# Designing a minibinder against a Nudix hydrolase domain

An exposed strand poses a double chemical problem: its backbone offers hydrogen bonds only to a well-aligned partner, while the surrounding side chains mix greasy surfaces with charges. Such is this site on a Nudix hydrolase domain-containing protein, which a 63-residue minibinder meets with one strand and two helices.

Target sequence: MAGRPTCREHKLVADVAVLSRGRVLLVRYEDVSGYDGQRGWFLPDDYLKPGEHPDDAAGRILEEQVGRVREAPKLGFIESFGGDGDPWHLIFHYLVRPRRALVPRPNGNVAAAEWFSLRRLPPRDELAHHGWAADALARLLRRSR

Starting binder: MKKIRKYLDADKPTSREEAVEAAHDAFSMILKHSDDLEYILNLIEATADSIVENLREEGRKID

Folding the sequences together gives this model.
């Protein structure tokens, strides 16, 4: 196959499911221009920086958006999609289970950070990207049971 | 070309070779369309290394 996509860049993203005591941490962003204009609750996520290892991106996301987490986030799965003129996406979905009580410290572009019961996640219309966080969590947690 | 969605579960590979092949498959369309091939190839290797390291930490036998 020859040719280049018509899009300007591929989207390389990491997100992190922070899990504690049957709950997951979700965030809201103040400026959503970097998040396709999507509003609602997200798993903490960001684009990879040029040359950044995905594991390092996951750690950076925790440090910048969540707070001090002693455990290293672990890659759970990769989601890859695109084609037909749409930009290619690689989404590295990470999971971390802090052992110590974690009080989120939103800063920068994080407007809110809250713990939600995995049994009572927000409705899909309150989750960014029509419930993408819930879909990612379902896949991440399928193996841990 | 049609739209494509693929998943790579990090606990699925049973060897480093399988991890590399799975990452290459997941990255295949980006690899074909990227202007920075060296970066994407390095990302494939980094992803495979991360998968293998995590599985070994869990006690899985990975060569």
């Amino acid at each position: 196959m020859a040719g280049r996509p018509t899009c300007r860049e591929h989207k390389l993203v990491a997100d992190v499911a922070v899990l504690s005591r049957g709950r997951v941490l979700l965030v809201r962003y103040e400026d959503v221009s970097g998040y396709d204009g999507q509003r609602g609750w997200f798993l903490p996520d960001d684009y990879l920086k040029p040359g950044e290892h995905p594991d390092d991106a996951a750690g950076r996301i925790l440090e910048e958006q969540v707070g001090r987490v002693r455990e290293a986030p672990k890659l759970g799965f990769i989601e890859s999609f695109g084609g037909d003129g749409d930009p290619w996406h690689l989404i590295f979905h990470y999971l971390v289970r802090p052992r110590r009580a974690l009080v989120p410290r939103p800063n920068g572009n994080v407007a809110a950070a809250e713990w939600f019961s995995l049994r009572r996640l927000p409705p899909r219309d309150e989750l960014a990207h029509h419930g993408w966080a819930a879909d990612a969590l379902a896949r991440l947690l399928r193996r841990s049971r | 070309m049609k739209k494509i969605r693929k998943y790579l579960d990090a606990d699925k590979p049973t060897s480093r070779e399988e991890a590399v092949e799975a990452a290459h498959d997941a990255f295949s369309m980006i690899l074909k369309h990227s202007d920075d091939l060296e970066y994407i190839l390095n990302l494939i290797e980094a992803t495979a290394d991360s998968i293998v390291e995590n599985l070994r930490e869990e006690g899985r036998k990975i060569d």

All structures here are modelled, and every verdict on binding is a prediction from those models rather than a measurement. Each candidate is made from the best design so far, called the reference, and compared with it. Replacements always refer to the binder.

## The pairing strand and the second helix

Candidate 1. Which tag fits R5L+L43I: better, worse or tie?

Prediction: Far worse. In the reference, binder R5 forms a salt bridge with target E79 and lies against F81, while binder L43 rests on target P54 and F92. The candidate has no reliable modelled placement. Losing the charge or adding a β-branched side chain to the helix could each be responsible.

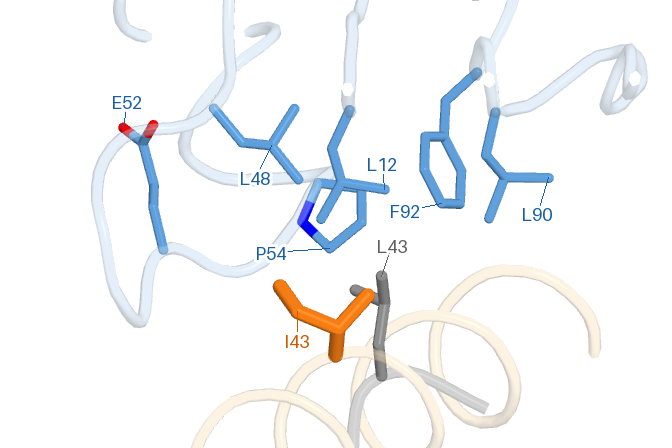
L43I near target L12, P54 and F92, with the old side chain gray, the new one orange and target residues blue. Only one of the repeated predictions is pictured each time, with dashes for its possible hydrogen bonds; the description keeps to bonds found in a majority of the models.

Candidate 2. Would S50H tighten or loosen the grip on the target?

Prediction: Loosen it greatly. Binder S50 hydrogen-bonds to target D55, and with histidine no convincing complex emerges. A ring may simply be too large where a small hydroxyl fits.

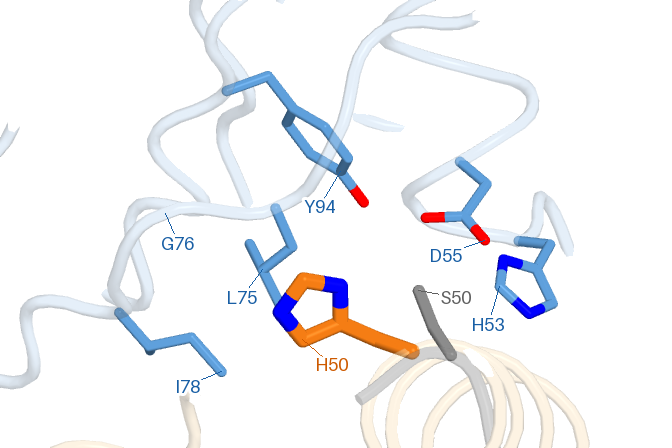
S50H overlaid on the reference pose, near target H53, D55 and Y94.

Candidate 3. Could L8R give the binder a tighter hold?

Prediction: No, a much looser hold. Binder L8 meets target I78 through both backbone hydrogen bonding and side-chain packing. The candidate's position is uncertain, plausibly because a long, charged side chain suits this nonpolar contact poorly.

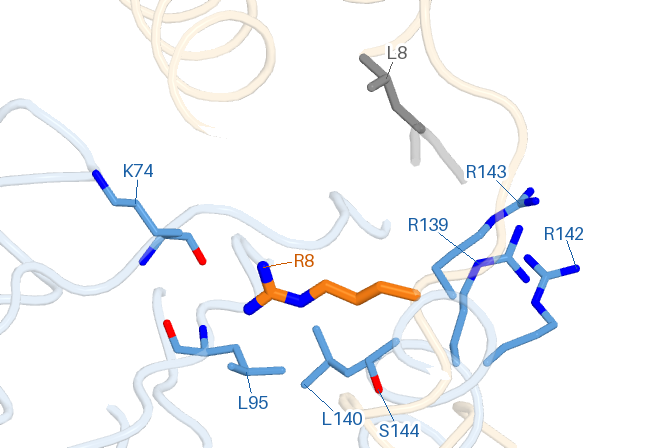
L8R overlaid on the reference pose, near target K74, R139 and R143.

## Around the first helix

Candidate 4. Is I30T+K32E better, worse or a tie?

Prediction: A tie. Binder I30 touches target H10, W88 and L90. Threonine keeps H10 and L90, and binder H33 now covers target W88, perhaps compensating. Neither lysine nor glutamate at binder position 32 makes a lasting target contact. The starting design remains the reference.

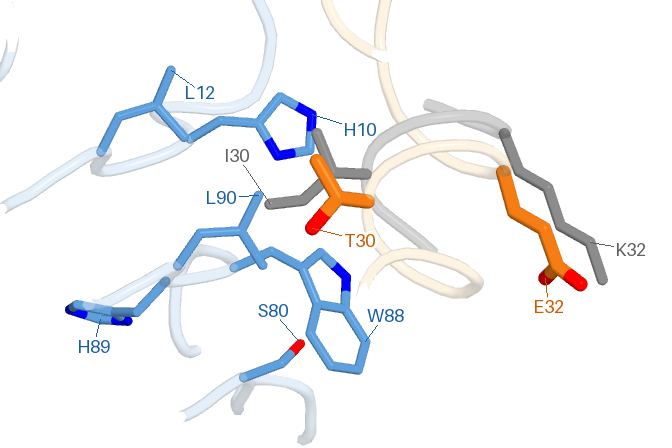
I30T+K32E with target H10, W88 and L90.

Candidate 5. Would F27Y+E57I tighten or loosen the grip?

Prediction: Loosen it sharply. Binder F27 nestles against target I78, L90 and F92, whereas tyrosine keeps only the last two, and binder L43 also loses target F92. E57I removes a salt bridge to target K74, although binder E58 takes it over. A hydroxyl may disturb the greasy patch, but the two replacements cannot be judged separately.

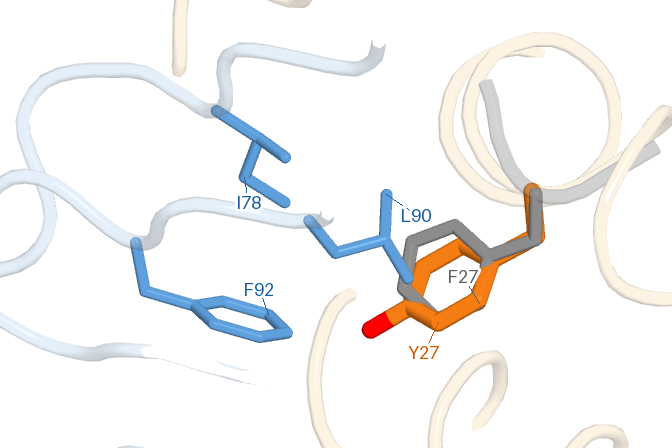
F27Y beside target I78, L90 and F92.

Candidate 6. Could K32R strengthen the hold?

Prediction: No, it weakens it greatly. Binder K32 has no stable partner on the target, and arginine preserves its charge, yet the candidate cannot be placed with confidence. The contacts do not explain this result.

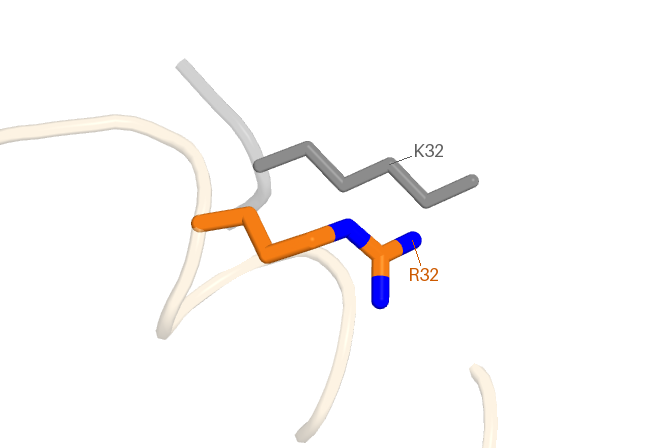
K32R overlaid on the reference pose, with no target residue close enough to draw.

## Strand side chains and helix faces

Candidate 7. Does R5Y+S34Q count as better, worse or a tie?

Prediction: A tie. Binder Y5 gives up the salt bridge to target E79 but still lies against F81. S34Q drops a faint contact with target H10, while binder K3 gains packing against target G82 and D86. The salt bridge therefore seems dispensable in this combination. Neither replacement is kept.

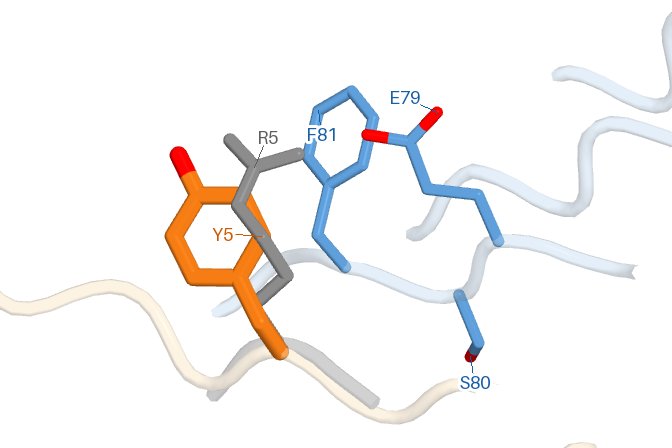
R5Y beside target E79, S80 and F81.

Candidate 8. Would R5V+N54E tighten or loosen the grip?

Prediction: Loosen it greatly. The reference sets binder R5 against target E79 and F81, and binder N54 against target K74, but the candidate yields no dependable arrangement. Valine, like leucine, may cover F81 less well than arginine or tyrosine, though each comes with a second replacement.

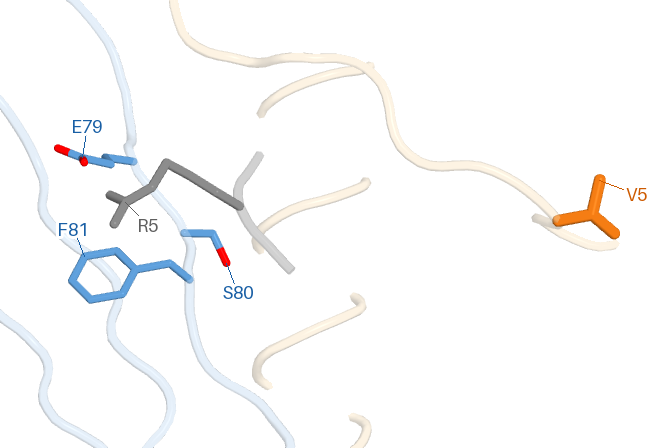
R5V overlaid on the reference pose, beside target E79, S80 and F81.

Candidate 9. Could A26I+T47W give a tighter hold?

Prediction: No, a far looser one. The backbone of binder A26 hydrogen-bonds to target S80, and binder T47 grazes target L75, I78 and F92. Both replacements add bulk, so crowding is a reasonable guess, with no trustworthy complex to confirm it.

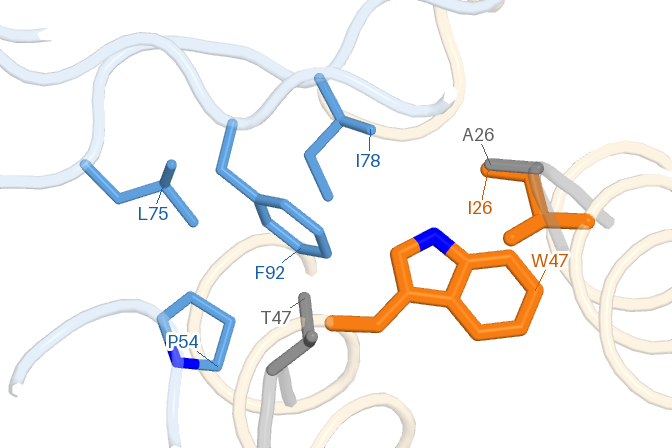
A26I+T47W with target P54, L75, I78 and F92.

Candidate 10. Which tag suits A46G+S50F: better, worse or tie?

Prediction: Much worse. Binder A46 leans on target H53 and binder S50 bonds to target D55, whereas the candidate's contacts are unresolved. Glycine may weaken the helix, and phenylalanine again puts a ring at position 50, this time unable to replace the hydrogen bond.

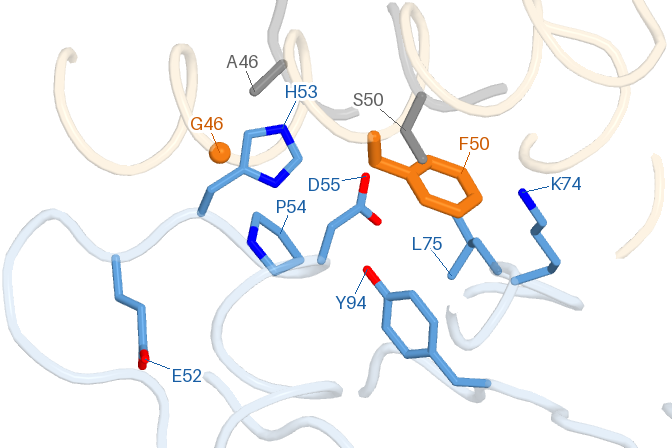
A46G+S50F overlaid on the reference pose, near target H53, P54 and D55.

Candidate 11. Would Y39M tighten or loosen the grip?

Prediction: Tighten it. Binder Y39 sits against target L12 and G51. Methionine only brushes L12, but binder L43 now reaches that residue too. A flexible side chain may let the helix settle more comfortably, even though binder E53 comes near the like charge of target D55. Y39M is carried into the reference.

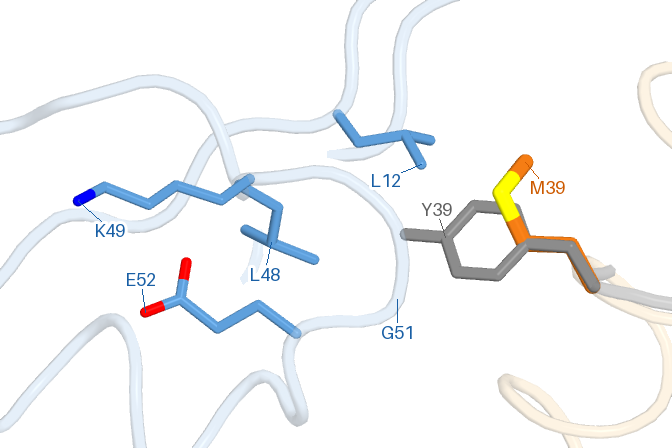
Y39M near target L12, L48 and G51.

Candidate 12. Could T47V+N54Q give a firmer hold?

Prediction: No, a much looser hold. In the reference, binder T47 presses on target I78 and binder N54 on target K74. Both changes are chemically modest, yet no clear binding arrangement results, and the contacts offer no evident reason.

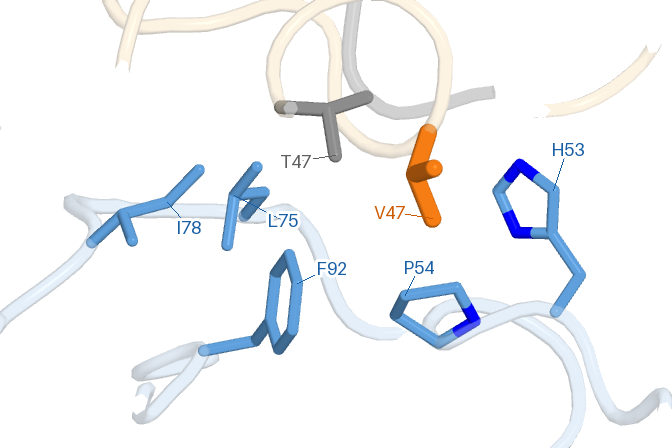
T47V near target L75, I78 and F92.

## The N-terminal loop and the adjoining strand

Candidate 13. Is K3P+H33R better, worse or a tie?

Prediction: Worse. Binder P3 keeps lysine's contact with target D84 but loses the salt bridge to D86. Binder H33 rests on target W88, whereas arginine merely skims target H10. Either loss could account for the decline.

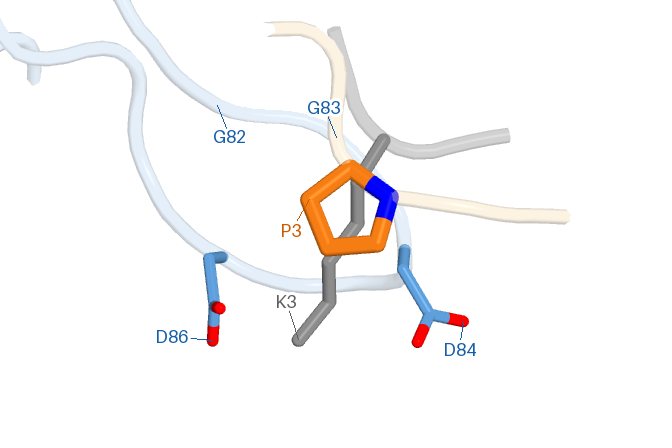
K3P beside target G82, D84 and D86.

Candidate 14. Would K3F+M29G tighten or loosen the grip?

Prediction: Tighten it. Binder position 3 trades its contact with target D84 and salt bridge to D86 for packing across target F81, G82, G83 and D86. Glycines leave backbone exposed, which can suit a flat ring. M29G meanwhile reduces contact with target W88 to a light touch. Phenylalanine is a tempting explanation, but the gain belongs to the pair, and both enter the reference.

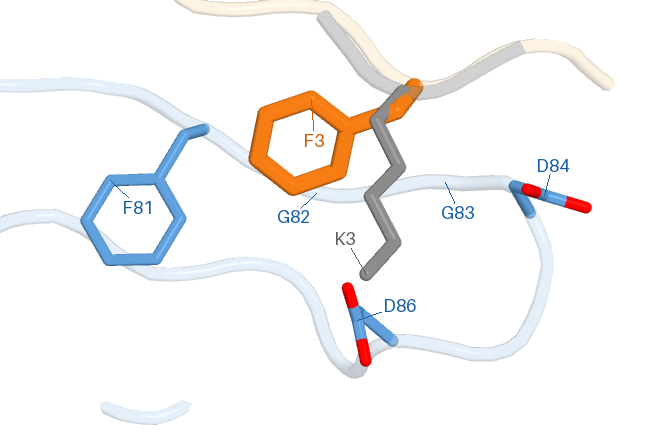
K3F beside target F81, G82, G83 and D86.

Candidate 15. Could F3K+I30G give a tighter hold?

Prediction: No, the hold stays similar. Binder K3 recovers the salt bridge to target D86 at the expense of the ring's packing, and binder G30 scarcely reaches target H10 and W88. Backbone bonds from binder M1 and I4 to target D84 and G82 disappear. Binder H33 leaves target W88, but binder F27 and I40 now meet it, possibly offsetting the losses. The reference keeps F3 and I30.

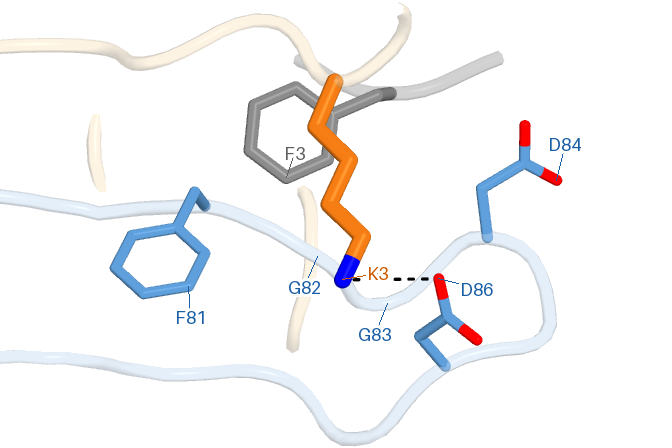
F3K beside target F81, D84 and D86.

Candidate 16. Which tag fits L8V+T47A: better, worse or tie?

Prediction: Better. Binder V8 preserves leucine's backbone bonding and packing with target I78. Where binder T47 presses on I78, alanine lightly touches target L75, I78 and F92. Binder H33 gains a backbone hydrogen bond with target H10, while binder A10 loses contact with target L75. Smaller side chains may ease the fit around I78, though neither replacement is tested alone. Both are kept.

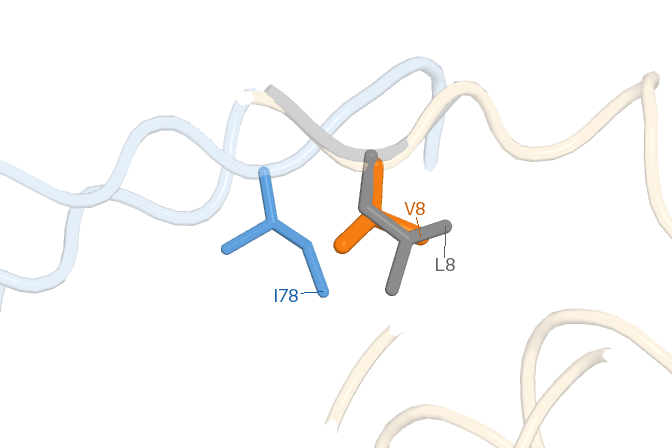
L8V beside target I78.

## The whole interface

The best design carries K3F+L8V+M29G+Y39M+T47A. It is predicted to bind far better than the start, and its interface is modelled with confidence.

Final binder: MKFIRKYVDADKPTSREEAVEAAHDAFSGILKHSDDLEMILNLIEAAADSIVENLREEGRKID

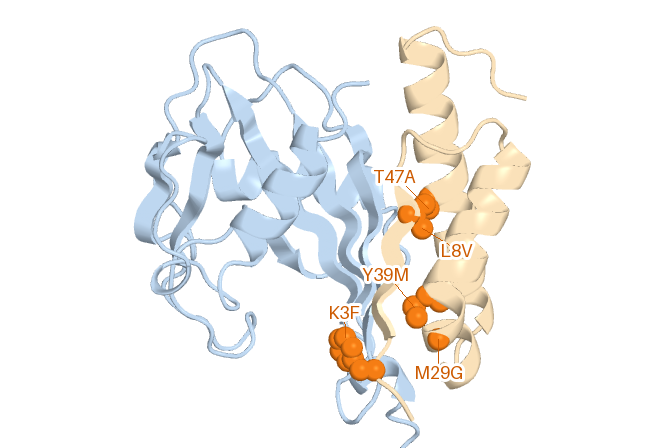
The final complex, with the target pale blue, the binder pale orange and side chains that differ from the start as orange spheres.

The predictions favor a binder strand whose positions 4, 6, 8 and 10 pair with the backbone of target G82, S80, I78 and G76. Binder position 8 suits a compact nonpolar side chain, and position 5 accepts arginine or, in the combination tried, tyrosine against target F81. At one end, binder F3, introduced with G29, covers the target's glycine-containing loop. At the other, binder D9 and D11, never varied, meet target R139 and R143.

On the helices, the favored design sets binder F27 and L43 against the nonpolar patch around target F92, and flexible M39 against target L12. It keeps small residues at binder positions 26, 46 and 47, serine at 50 for target D55, and N54 and E57 beside target K74. Binder position 30 appears more forgiving.

The predictions argue against arginine at binder position 8 or 32 and a ring at 50. With less certainty, because the replacements come in pairs, they also disfavor leucine or valine at 5, a hydroxyl on the ring at 27, and added bulk at 26 and 47.